# Design review: a minibinder against a Sphingobacteriaceae NUDIX hydrolase

The target was a NUDIX hydrolase from Sphingobacteriaceae.

Target sequence: MQNYNIYINEKALIITSVVNNQVEKAQIIDGQHFDLSKFYDEILERKEDHFYILSDNPEETFNELTKTVKIIEAAGGLVESAKETFLFIKRLGKWDLPKGKLEEDEVIEETAVREVEEECGVVVNKLNQKITDTYHMYKMKDQVILKITYWYSMSVDEETELTPQTEEDITEARWLGKSEWSMVFENTYPSILEVLKKSGATN

Starting binder sequence: GPKVTVEVPVSSDDLSEIERAILAAVREAGKEHPELANLHSVVVNEREVARAAREGTSARVIVINQDGEETEVLLRFVRTN

Co-folded model of the target and the binder:
């Protein structure tokens, strides 16, 4: 089963074949004649937090709907140390994971590692498995942008001193054990919660 | 009160199939009810529509057209199994 969760602020447009949770107020969208860029403005005016497009082929639907928006690609990582601590940053007042945009001619995995190393001042020892992709939308200069972020698990041999990249609005970088993740859960983005959940590390 | 009543044939207790049935029935009703033409979406209480569909009863919903106009609709579920 494939789901595409497209986050717009705290709201989500969910493209799925199956609805797993019942909610008291949901908008069930007829996917025919749906315009994703127009929807961005509409969702800001709606009271509902849950918006569904039911599709027998969510990937095909996602690909069709995103043809009308500009796509920006990014990559990043969830970095684990041998001490079972994980690398988090604080960006714009919220906990986040290191990530950044793909550069011209750059392979996605190379971007993920490069951005982690640049934003945090670390050396990644091993690129592990793909965790997931996340999707969120924002508007810039009247253009609706869909940002796709490719997330990878990574390892370092030892925790090193971190150097947050302040020109990227990163004010803090920390190695956090899972017992400290409650502060992350209380102040992070929905896409980061999805990454942590799909990584299998939220136990 | 509801402006339009739409009969929704259902044969499944699964929420996703019930919601697909709702969209199909409202789309079909739009061919004869101008208030329901050019369907964009249906706003539902998922618990209430699931219960009504399973019991073969009715639930109130809001139908939104492509111009953003809202119409209150009574869905009348008809079990076909």
């Amino acid at each position: 089963m494939q789901n595409y969760n497209i986050y717009i602020n705290e709201k989500a447009l969910i493209i799925t074949s199956v609805v797993n949770n019942q909610v008291e107020k949901a908008q069930i969208i007829d996917g025919q004649h749906f315009d994703l860029s127009k929807f961005y403005d509409e969702i800001l005016e709606r009271k509902e937090d849950h918006f569904y497009i039911l599709s027998d082929n969510p990937e095909e639907t996602f690909n069709e709907l995103t043809k009308t928006v500009k796509i920006i690609e990014a990559a990043g990582g969830l970095v684990e140390s041998a001490k079972e601590t994980f690398l988090f940053i604080k960006r714009l007042g919220k906990w986040d994971l290191p990530k950044g945009k793909l550069e011209e001619d750059e392979v996605i995995e190379e971007t993920a590692v490069r951005e982690v190393e640049e934003e945090c001042g670390v050396v990644v020892n091993k690129l592990n498995q793909k965790i997931t992709d996340t999707y969120h939308m924002y508007k810039m200069k009247d253009q609706v942008i869909l940002k796709i972020t490719y997330w990878y698990s990574m390892s370092v041999d030892e925790e090193t001193e971190l150097t947050p990249q302040t020109e990227e609005d990163i004010t803090e970088a920390r190695w956090l054990g899972k017992s400290e993740w409650s502060m992350v859960f209380e102040n992070t983005y929905p896409s980061i919660l999805e990454v942590l959940k799909k990584s299998g590390a939220t136990n | 009160g509801p402006k339009v009543t739409v009969e929704v044939p259902v044969s499944s207790d699964d929420l996703s199939e019930i919601e697909r049935a709702i969209l199909a029935a409202v789309r079909e009703a739009g061919k004869e009810h101008p208030e329901l033409a050019n369907l964009h979406s249906v706003v539902v209480n998922e618990r209430e529509v699931a219960r009504a569909a399973r019991e073969g009863t009715s639930a109130r919903v809001i139908v939104i057209n492509q111009d953003g106009e809202e119409t209150e609709v009574l869905l009348r579920f008809v079990r076909t199994n």

All structures and changes in binding described here were computed, not measured.

## Design 1: L23S

Binder L23, in the first helix, rested against target I28. Swapping it for serine raised a flag for a large predicted loss of affinity. The binder could no longer be placed reliably on the target, so its new contacts were unknown. A small polar side chain probably could not replace leucine's hydrophobic cover of I28. The starting binder remained the parent sequence.

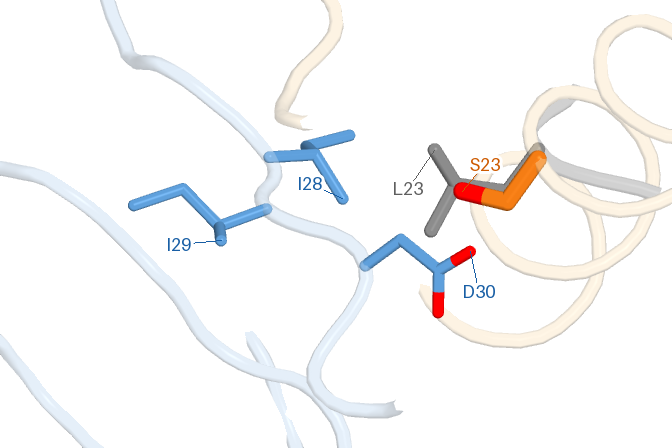
L23S near target I28, I29 and D30, with the old side chain in gray, the new one in orange and target residues in blue. These views use one predicted model apiece and draw its polar contacts as dashes; the text goes by what most predictions agree on, which may be fewer bonds.

## Design 2: R27Y

One helical turn further along, binder R27 formed a salt bridge with target D30. The R27Y interaction was predicted to keep about the strength of the parent sequence. Tyrosine made no lasting target contact, while binder Q66 gained a hydrogen bond to the backbone of target H33. The salt bridge may have been worth little, or the new bond may have compensated. The swap was not kept.

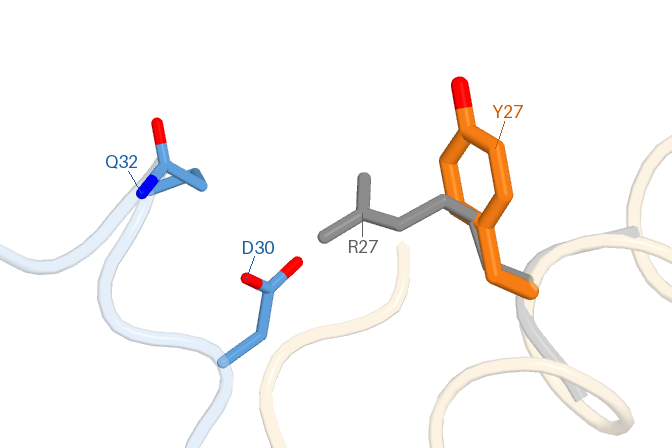
R27Y beside target D30 and Q32.

## Design 3: Q66Y

Binder Q66, in a loop, only grazed target Q32, H33 and K38. Put simply, the Q66Y binder was expected to stick much as before. Tyrosine lay against target H33 and hydrogen-bonded to the backbone of target F34. These contacts apparently added little, and the parent sequence stood.

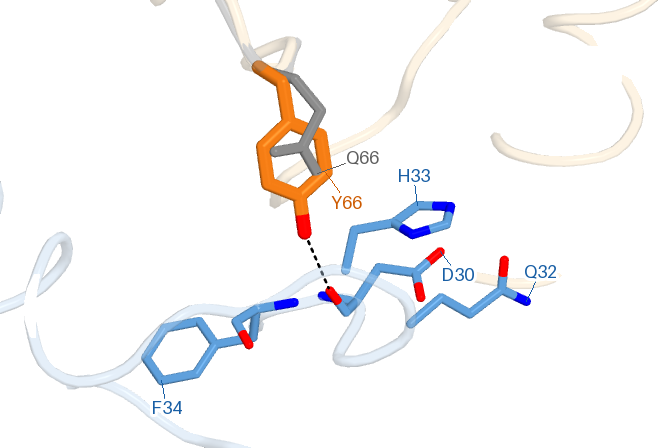
Q66Y with target D30, Q32, H33 and F34.

## Design 4: L23F

This swap put an aromatic ring in place of binder L23, which touched target I28. The L23F form was predicted to grip the target far less tightly and was dropped. No dependable bound arrangement emerged. Since phenylalanine is also hydrophobic, the likely problem was its size or shape.

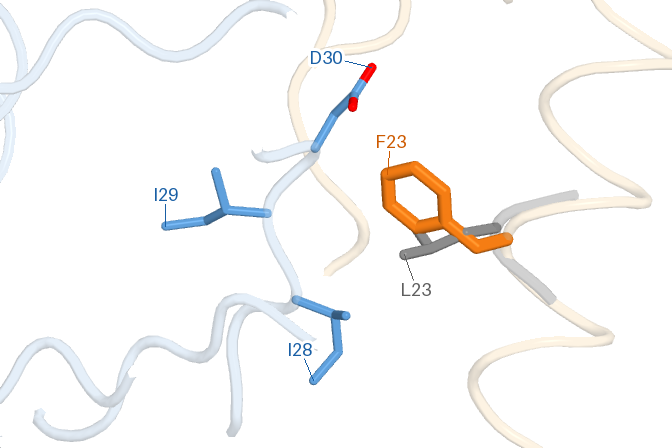
L23F near target I28, I29 and D30.

## Design 5: E19L/T80V

Binder E19, in the first helix, leaned on target I28, while binder T80, in the terminal loop, had no persistent target contact. With E19L/T80V applied, modelled binding strengthened, and both swaps entered the parent sequence.

Binder L19 touched target V19 as well as I28, although binder L15 lost its contact with target Q22. Binder V80 still had no regular partner on the target. Replacing a carboxylate with a hydrocarbon beside nonpolar residues plausibly explained the gain, but neither swap was tested alone.

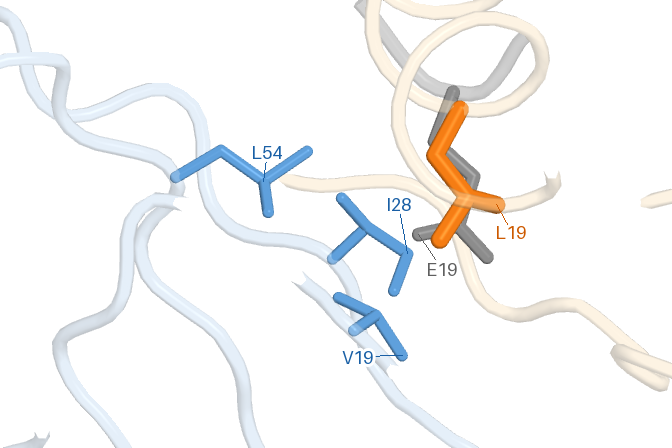
E19L with target V19, I28 and L54.

## Design 6: H40V/R47N

Binder H40, in the second strand, paired its backbone with that of target D30 and hydrogen-bonded to target E42. Binder R47, in the second helix, hydrogen-bonded to the backbone of target Q22. The prediction flagged H40V/R47N as roughly neutral for affinity.

Binder V40 kept the backbone pairing but lost the bond to target E42, and binder N47 simply rested against target Q22. Binder L15 regained contact with Q22, while binder E46 lost its packing against target V23. The effects may have been small or may have cancelled. Neither swap was carried forward.

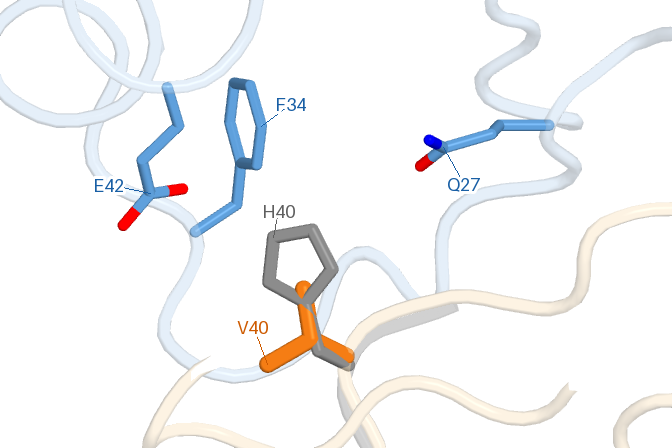
H40V with target Q27, F34 and E42.

## Design 7: N45R

Binder N45, in the loop after the second strand, touched target E24 and hydrogen-bonded to its backbone. The computed interaction of the N45R variant was about as strong as that of the parent sequence.

Arginine formed a salt bridge with target E24 but sat near the positive charge of target K25. Binder E46 also traded its hydrogen bonds with target V23 for a backbone bond with target E24. Attraction and repulsion may have offset each other, and the swap was left out.

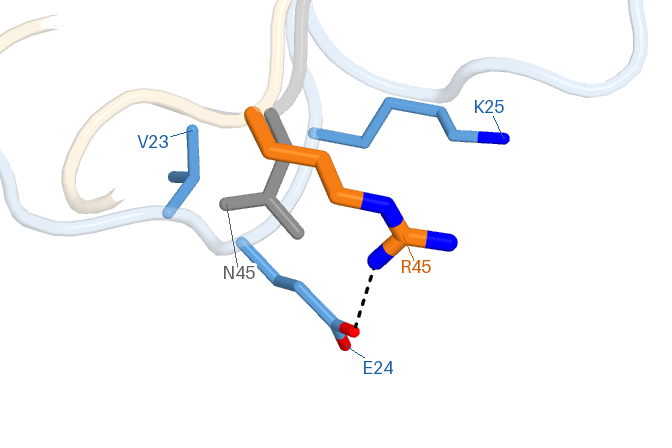
N45R beside target V23, E24 and K25.

## Design 8: V43T

Binder V43, in the second strand, nestled against target K25, Q27 and E48. In short, V43T was predicted to make the binder stick less tightly. Threonine still touched K25 and E48 and added a hydrogen bond to E48, but it lost Q27. The new bond probably did not repay the lost packing and the cost of stripping water from a hydroxyl group. Valine stayed.

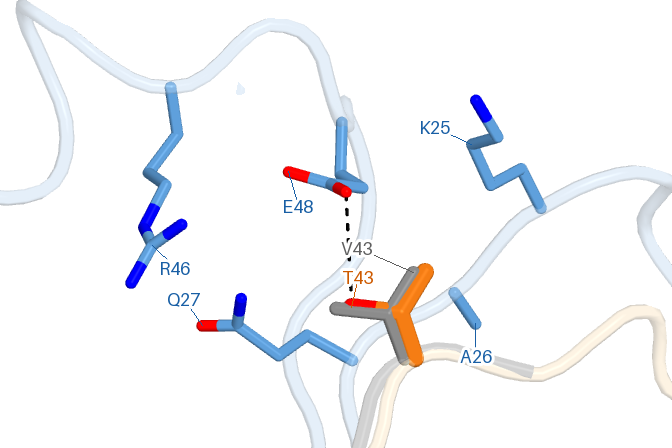
V43T with target K25, A26, Q27, R46 and E48.

## Design 9: V4A

Binder V4, in the first strand, made no sustained contact with the target. The V4A form was expected to grip about as tightly as the parent sequence. Alanine likewise stayed clear of the interface. Binder H40 lost its hydrogen bond to target E42, suggesting that this bond mattered little. The swap was not retained.

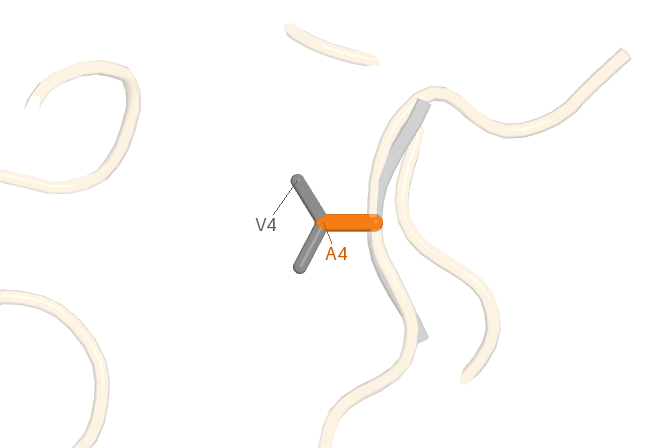
V4A, with no target residue close enough to be drawn.

## Design 10: L23F

Binder L23 still touched target I28 when it was swapped for phenylalanine in the parent sequence carrying E19L/T80V. With L23F applied, predicted binding weakened greatly. The ring reached target I28, I29 and D30, but binder L39 lost contact with target D30, and binder E46 lost its backbone pairing with target V23. The extra bulk probably disturbed the surrounding fit, and leucine was kept.

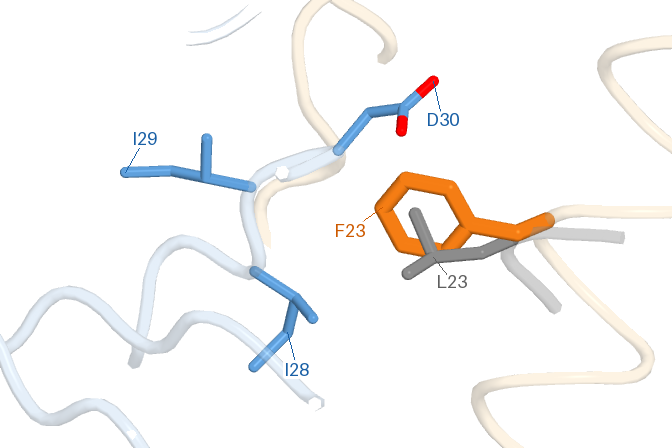
L23F in the E19L/T80V background, with target I28, I29 and D30.

## Design 11: E46F

Binder E46, in the second helix, touched target V23 and A26 and hydrogen-bonded to the V23 backbone. E46F was flagged for a predicted gain in affinity and joined the parent sequence.

Phenylalanine settled against target V19, A26, I28 and Y52, and its backbone bonded to that of target E24. Binder N45 lost its hydrogen bond and packing with E24. Covering this largely nonpolar patch with a ring probably outweighed the polar contacts given up.

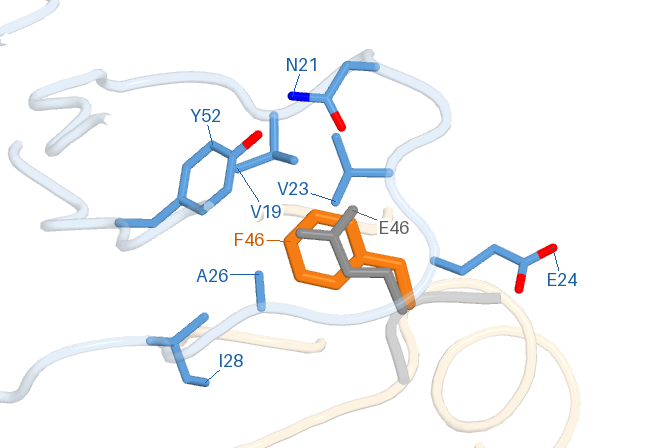
E46F with target V19, N21, V23, E24, A26, I28 and Y52.

## Design 12: L23F

With E46F now in the parent sequence, phenylalanine again replaced binder L23 at its contact with target I28. The variant's interaction was predicted to lose strength, plainly though less severely than before. The ring again met target I28, I29 and D30, and binder L39 again lost target D30. That repeated loss supported local crowding as the explanation. The swap was discarded.

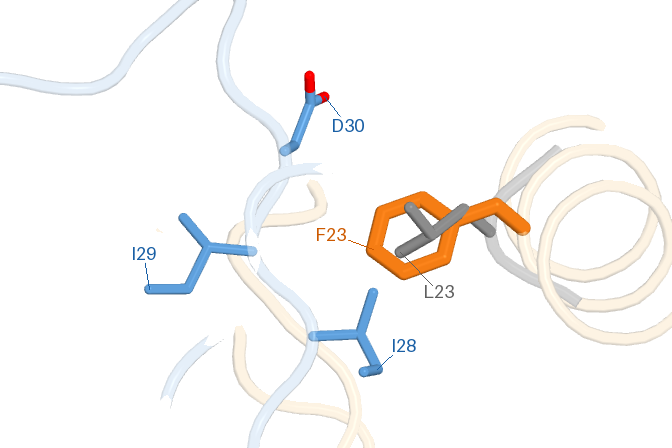
L23F in the background containing E46F, with target I28, I29 and D30.

## Design 13: R27A/N45H

Binder R27 held its salt bridge with target D30, while binder N45 now only brushed target E24 and K25. Simply put, R27A/N45H left the binder's predicted hold about the same. Alanine gave up the bridge, histidine lay against target K25, and binder H40 lost its bond to target E42. Together with R27Y, this suggested that the bridge was dispensable, although histidine could have masked a cost. Neither swap was kept.

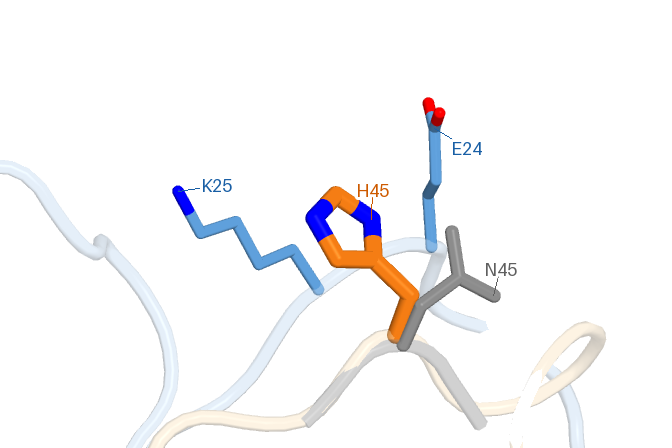
N45H beside target E24 and K25.

## Design 14: S41D

Binder S41, in the second strand, sat against target Q27 and I29 and hydrogen-bonded to Q27. The S41D form was computed to grip far less tightly and was rejected.

Aspartate still touched both residues but lost the hydrogen bond. It formed a salt bridge with target R46, while binder E70 lost its own bridge to that arginine and binder H40 lost its bond to target E42. The swap therefore seemed only to relocate a salt bridge, at the likely cost of partly burying a charge beside target I29.

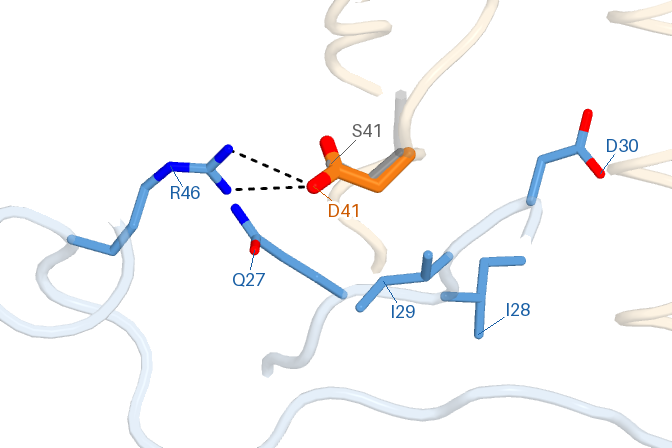
S41D with target Q27, I28, I29, D30 and R46.

## Design 15: H40K

Binder H40 paired with the backbone of target D30 and hydrogen-bonded to target E42. With H40K applied, binding was expected to strengthen, and the swap entered the parent sequence.

Lysine preserved the backbone pairing and formed a salt bridge with target E42. Binder I22 gained contact with target I28, and binder N45 recovered its contacts with target E24 as binder F46 lost its backbone bond there. A long, flexible side chain may have suited the site, but with so many shifts the role of charge was unclear.

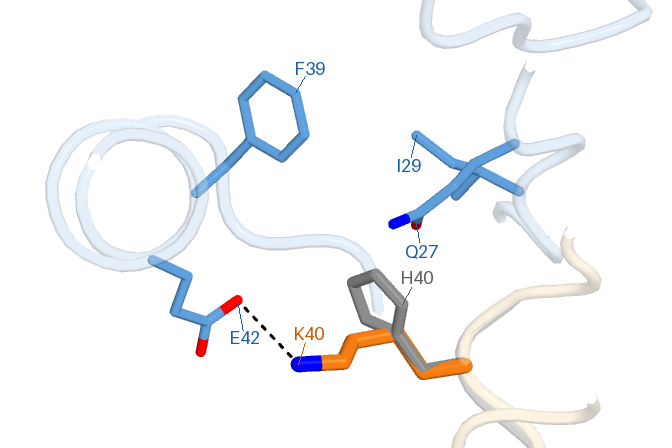
H40K with target Q27, I29, F39 and E42.

## Design 16: K40M

Methionine replaced binder K40, which bridged to target E42 and paired with the backbone of target D30. K40M was flagged as making little predicted difference to affinity, so lysine stayed.

The backbone pairing survived, but the bridge disappeared, as did that between binder E70 and target R46. Target E24 lost its contacts with binder N45 and regained its backbone bond with binder F46. Methionine is long and flexible but uncharged, which suggested that the salt bridge alone did not explain lysine's advantage over histidine.

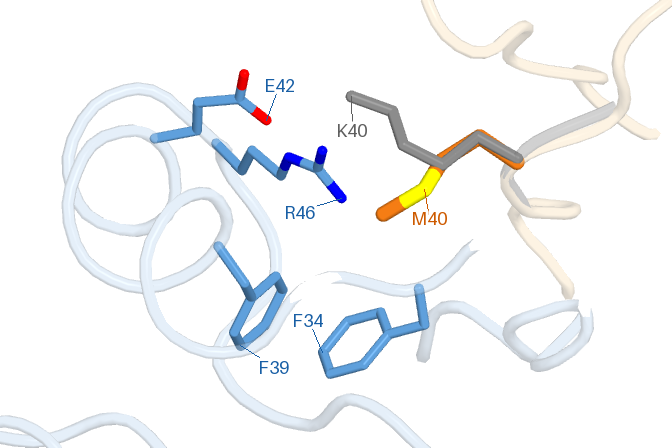
K40M with target F34, F39, E42 and R46.

## Final design: E19L/H40K/E46F/T80V

Design 15 was the best overall. It was predicted to bind far more strongly than the starting binder, and its interface was modelled with confidence.

Final binder sequence: GPKVTVEVPVSSDDLSEILRAILAAVREAGKEHPELANLKSVVVNFREVARAAREGTSARVIVINQDGEETEVLLRFVRVN

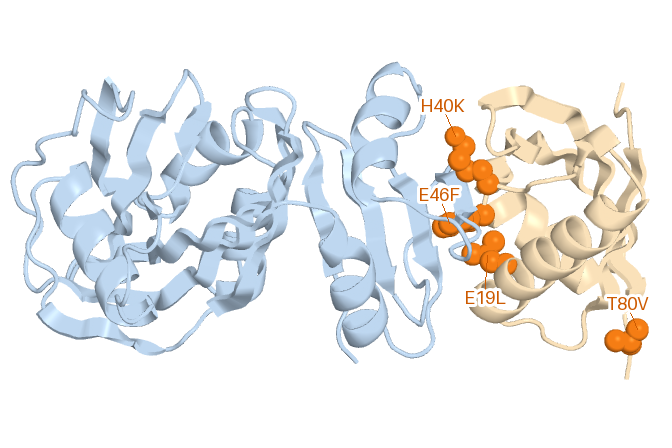
The final complex, with the target in pale blue, the binder in pale orange and the side chains of E19L/H40K/E46F/T80V as orange spheres.

## What the predictions favored

The favored interface paired the backbone of binder positions 40, 42 and 44 with target D30, I28 and A26, respectively. Binder L19, I22, L23 and F46 gathered around target I28, with L19 and F46 also covering target V19. Binder S16 and R20 added polar contacts but were never varied.

The predictions favored an aromatic ring at binder position 46 and probably leucine at 19, which was tested only alongside T80V. They preferred leucine at 23, small neutral serine at 41 and nonpolar valine at 43. Position 40 suited lysine, with methionine about equal. The swaps tried at binder positions 4, 27, 45, 47 and 66, some only in pairs, changed little.

The predictions argued against serine or phenylalanine at binder position 23, aspartate at 41 and threonine at 43. Overall, they rewarded well-fitted nonpolar cover around target V19 and I28 more consistently than added hydrogen bonds or salt bridges.